Designing a minibinder against a lasso peptide biosynthesis B2 protein

The site on this target, a lasso peptide biosynthesis B2 protein from Chitinophagia, posed a problem of mixed chemistry. Nonpolar helical surface lay among charged arginines, beside a loop bearing tyrosine, proline and tryptophan. A binder had to bury greasy side chains without stranding polar ones. Every structure and binding outcome here was predicted by a model, and none was measured.

Target sequence: MGKPVDLHYQISDPSADQLTTLRAVKLALSRCHRYVPWNTECYTQALTARIMLRRRQIPMLLFVGFKKQEAGPLQGHAWTSCGSYILTGYRADLSSYSINGCFL

Starting binder: MKKLKKKEKEKKLKKKKKKELIKQLKEIKANRKNDIERFKEELGEIGKEALEIIREMPAGAEFRNFLVENFDFSPKEAAKFSKEMSEALQ

Each mutant was compared with the reference, the best design up to that point, and its edits were carried forward only if it became the new reference. Residues belong to the binder unless assigned to the target.

1. One would expect the Phe66Tyr mutant to bind about as tightly as the starting reference. In helix 3, Phe66 had rested on target Met1 and Leu47, whereas the tyrosine met target Trp38, Asn39 and Thr40 in a shifted pose. Contacts were traded without evident profit, and the edit was dropped.

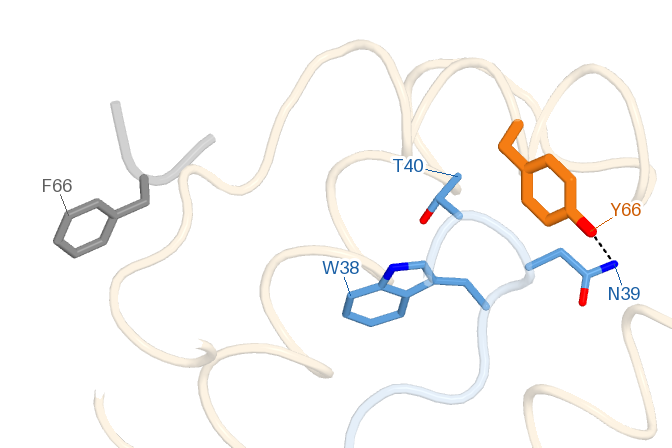
Phe66Tyr near target Trp38, Asn39 and Thr40, with the old binder laid onto the new pose (old side chain gray, new orange, target blue). The close-ups each come from a single predicted structure, whose polar contacts are dashed; the text counts only contacts that most of the models share.

2. On the matter of Glu49Ser with Leu89Val, predicted binding suffered. Glu49 in helix 2 had formed salt bridges with target Arg55 and Arg56, while Leu89 in helix 4 only grazed the target. Losing the charge was a plausible cause, but the edits came together and the mutant could not be placed reliably.

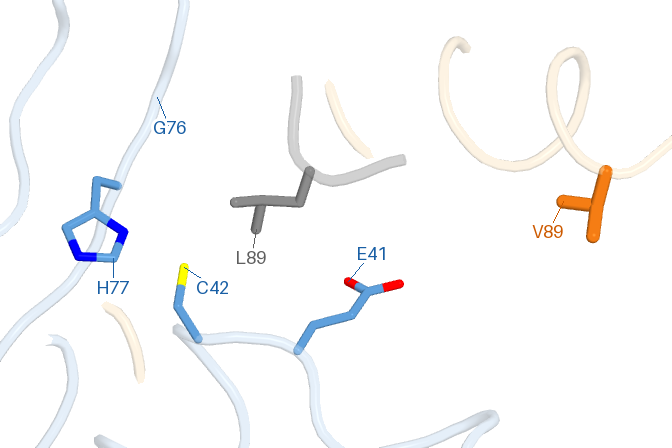
Leu89Val, laid onto the earlier pose, near target Glu41, Cys42, Gly76 and His77.

3. Relative to the reference, Ile53Leu with Ala59Thr was predicted to bind worse. In helix 2, Ile53 had fitted against target Thr48, Ile51 and Arg55, and Ala59 had brushed target Asn39. Leucine's different branching may have spoiled the fit, though no trustworthy pose emerged and neither edit was tested alone.

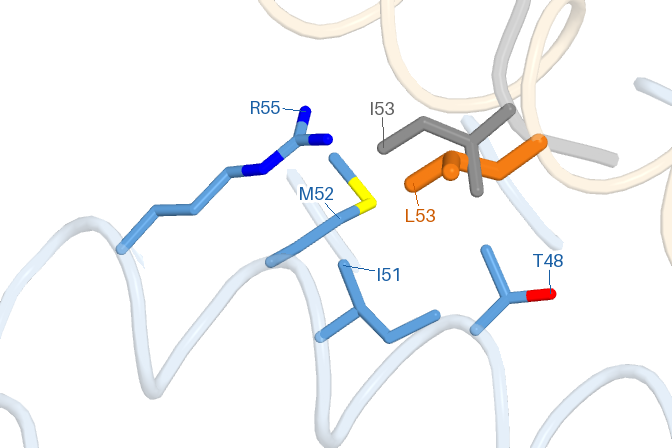
Ile53Leu with target Thr48, Ile51, Met52 and Arg55.

4. The Met57Asp mutant was expected to bind more weakly. Met57 in helix 2 had lain across target Thr44, Leu47 and Thr48. The new pose was uncertain, but a short, charged side chain would presumably cover that patch poorly and be costly to strip of water.

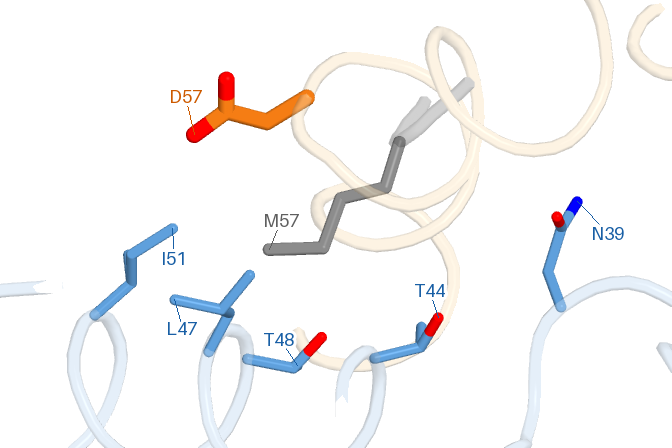
Met57Asp with target Asn39, Thr44, Leu47, Thr48 and Ile51.

5. With Pro58Phe, predicted binding improved greatly, and this mutant became the reference. The helix 2 proline had made no lasting contact, whereas phenylalanine settled against target Val36 and Pro37. The pose shifted, sacrificing the salt bridge from Glu42 to target Arg34. Burying the loop's nonpolar surface likely outweighed that loss, and removing a proline may also have eased the helix.

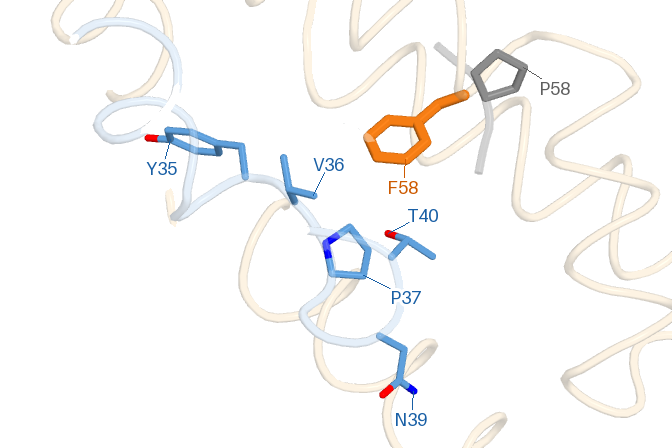
Pro58Phe with target Tyr35, Val36, Pro37, Asn39 and Thr40.

6. Relative to the new reference, Phe58Tyr was predicted to bind about the same. The tyrosine only skimmed target Val36, Pro37 and their neighbors, but Gln24 reached target Trp38 and Ile28 reached target Pro37. These gains may have offset the looser fit. Phenylalanine stayed.

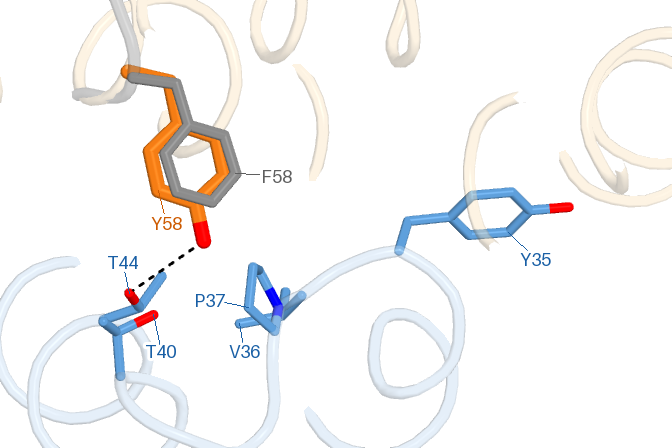
Phe58Tyr with target Tyr35, Val36, Pro37, Thr40 and Thr44.

7. One would expect the mutant combining Ile46Gln, Leu51Ile and Phe66Tyr to bind about as tightly as the reference. In helix 2, glutamine loosened the hold that Ile46 had on target Ala24 and Val25, while Ile51 pressed more closely on target Cys32. Tyr66 eased away from target Thr40. The effects may have canceled, and nothing was kept.

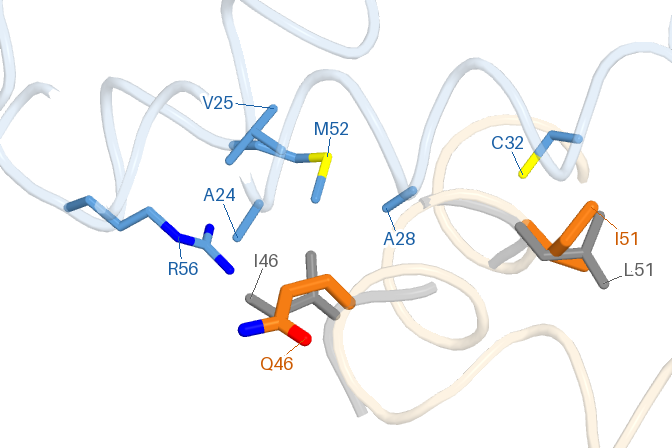
Ile46Gln and Leu51Ile with target Ala24, Val25, Ala28, Cys32, Met52 and Arg56.

8. As for Leu21Met with Phe63Leu, predicted binding declined. Leu21 in helix 1 had leaned on target Pro37, which methionine scarcely reached. Position 63 in helix 3 had no stable target contact before or after, so any effect there was probably indirect.

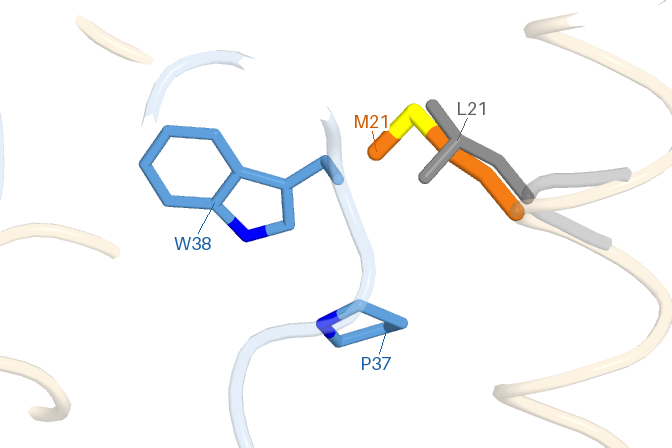
Leu21Met near target Pro37 and Trp38, with the old binder laid onto the new pose.

9. Leu21Met with Phe66Gln was predicted to bind better, and this pair entered the reference. Position 21 lost its contact with target Pro37, and position 66 its contact with target Thr40, so the contacts did not explain the gain. Leu21Met had also appeared in the preceding mutant, which suggested that the accompanying edit mattered, although Phe66Gln was never tested alone.

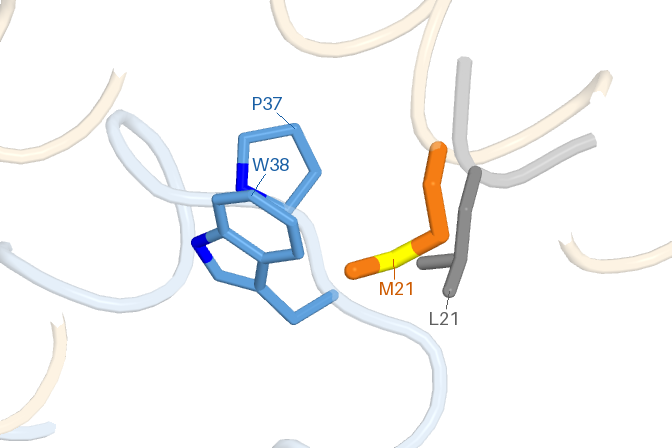
Leu21Met with target Pro37 and Trp38.

10. The mutant carrying Ile36Ser, Leu43Asn and Ile54Met was expected to bind more tightly, and it became the reference. In helix 1, position 36 remained clear of the target and position 43 stayed against target Arg31. Met54 in helix 2 covered target Cys32, Val36, Thr44 and Thr48, as isoleucine had. Elsewhere, Asn31 gained hydrogen bonds to the side chain and backbone of target Arg34, and Ile28 met target Val36. A closer fit of helix 1 to the loop may explain the gain, but no single edit could be credited.

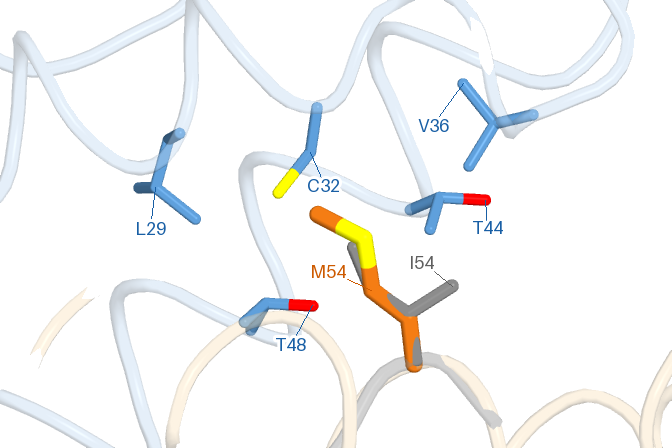
Ile54Met with target Leu29, Cys32, Val36, Thr44 and Thr48.

11. On the matter of Phe39Leu, predicted binding was essentially unaffected. The helix 1 ring had touched target Cys32 and Tyr35, and the smaller leucine held neither. Either that packing contributed little or a new hydrogen bond from Gln24 to target Trp38 compensated. Phe39 was retained.

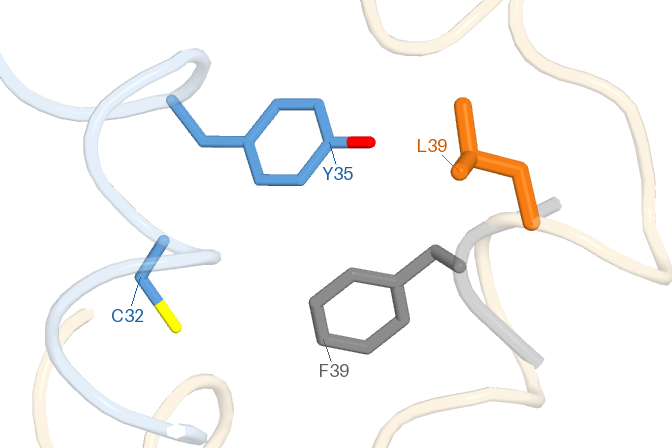
Phe39Leu with target Cys32 and Tyr35.

12. Relative to the reference, Ile46Leu with Ala50Val and Val68Ile was predicted to bind far worse. Ile46 had spanned target Ala24, Val25, Ala28 and Met52, but leucine kept only Ala24. Val50 added target Leu29 to its contact with target Met52, and position 68 stayed off the interface. Asn31 lost its hydrogen bonds to target Arg34, so reshaping helix 2 may have displaced helix 1.

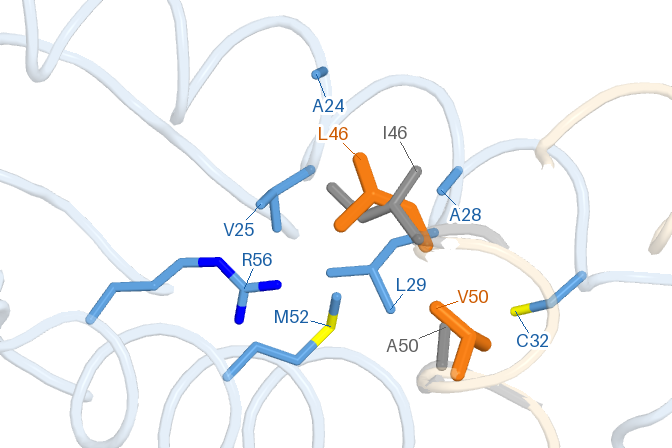
Ile46Leu and Ala50Val with target Ala24, Val25, Ala28, Leu29 and Met52.

13. One would expect Asp35Ala with Leu89Met to bind more weakly than the reference. Asp35 in helix 1 had formed a salt bridge with target Arg34 and a hydrogen bond with target Tyr35, and alanine could make neither. Methionine also loosened the packing of position 89 on that tyrosine, so either edit could have contributed.

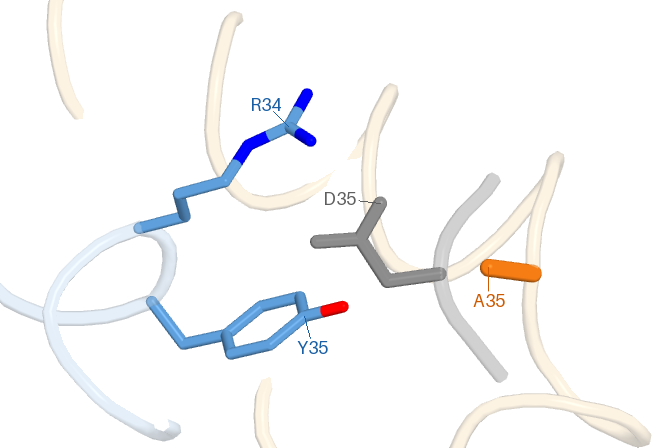
Asp35Ala with target Arg34 and Tyr35.

14. With Asp35Trp, predicted binding suffered greatly. Tryptophan still lay against target Tyr35 but gave up aspartate's salt bridge and hydrogen bond, and Ile28 came away from target Val36 and Pro37. A large ring was apparently no substitute for a compact carboxylate.

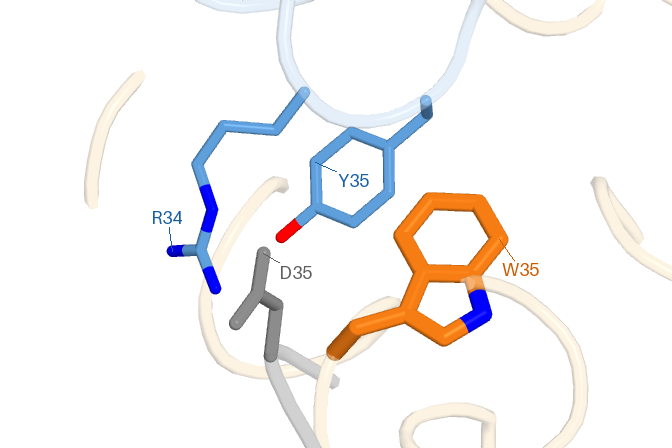
Asp35Trp with target Arg34 and Tyr35.

15. The combination of Ile46Tyr, Gly47Arg and Leu89Tyr was predicted to bind far worse. Tyr46 extended to target Thr21 and Arg56 but left target Ala28, and Tyr89 added a hydrogen bond to the backbone of target Tyr35. Replacing the helix 2 glycine brought a positive charge near target Arg31, while Asn43 lost contact with that residue. Crowding or repulsion was plausible, but the edits could not be separated.

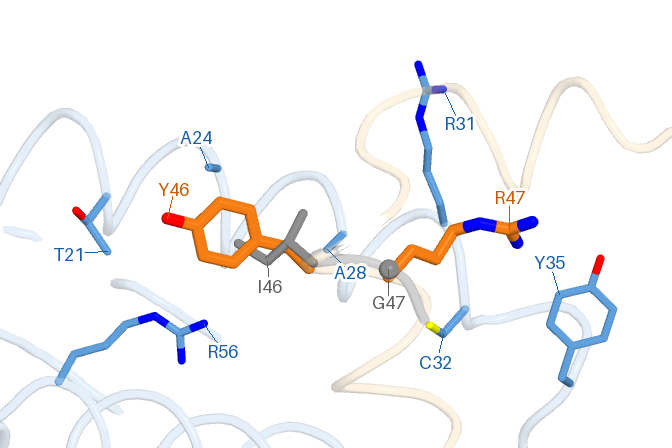
Ile46Tyr and Gly47Arg with target Thr21, Ala24, Ala28, Arg31, Cys32, Tyr35 and Arg56.

16. The Glu49Asp mutant was expected to bind far more weakly. Aspartate kept the salt bridges to target Arg55 and Arg56 and the contact with target Met52. However, Ile28 left target Val36 and Pro37, and Asn31 lost its hydrogen bond to the backbone of target Arg34. Reaching the arginines with a shorter side chain may have pulled the binder off the loop.

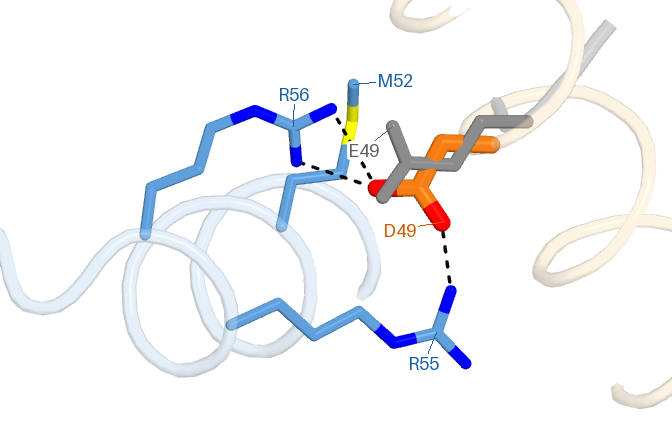
Glu49Asp with target Met52, Arg55 and Arg56.

17. In the case of Asp35Tyr, predicted binding fell sharply. Like tryptophan, tyrosine stayed against target Tyr35 without aspartate's polar bonds. Gln24 left target Trp38, and Ile28 again left target Val36 and Pro37. Every replacement tried here had removed the negative charge, and the aromatic ones probably added a steric penalty.

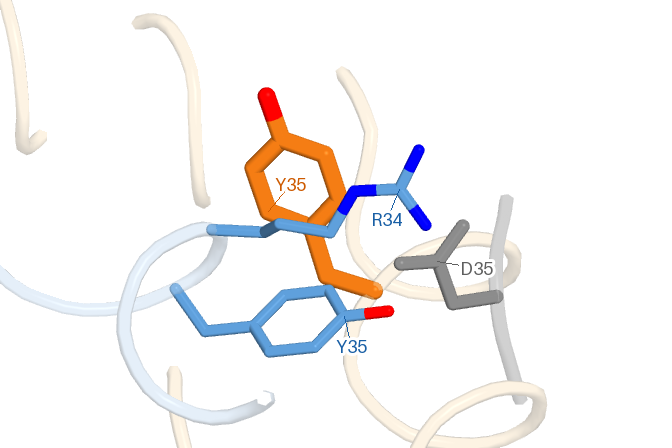
Asp35Tyr with target Arg34 and Tyr35.

The best design overall was mutant 10, carrying Leu21Met, Ile36Ser, Leu43Asn, Ile54Met, Pro58Phe and Phe66Gln. Its interface was modelled with confidence, and it was predicted to bind far better than the start.

Final binder: MKKLKKKEKEKKLKKKKKKEMIKQLKEIKANRKNDSERFKEENGEIGKEALEIMREMFAGAEFRNQLVENFDFSPKEAAKFSKEMSEALQ

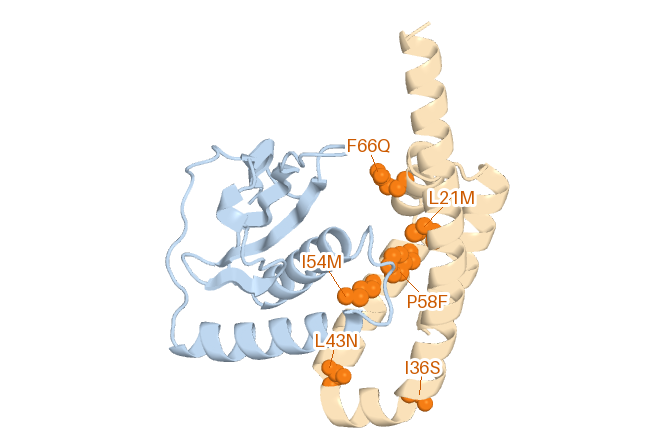
The final complex, with the target pale blue, the binder pale orange and side chains that differ from the start as orange spheres.

The predictions favored a binder that held the target's helices and loop at once. On the loop, they favored an aromatic ring at position 58 against target Val36 and Pro37, supported by Ile28, with Asp35 and Asn31 supplying polar partners for target Arg34. On the helices, the preferred design laid nonpolar Ile46, Ile53, Met54 and Met57 over the hydrophobic surface, with a full-length glutamate at 49 reaching target Arg55 and Arg56. Position 39 tolerated leucine, and position 66 needed no ring. The predictions disfavored aspartate at 49 or 57, aromatic residues at 35 and, less certainly, added bulk at 46, 47 and 50.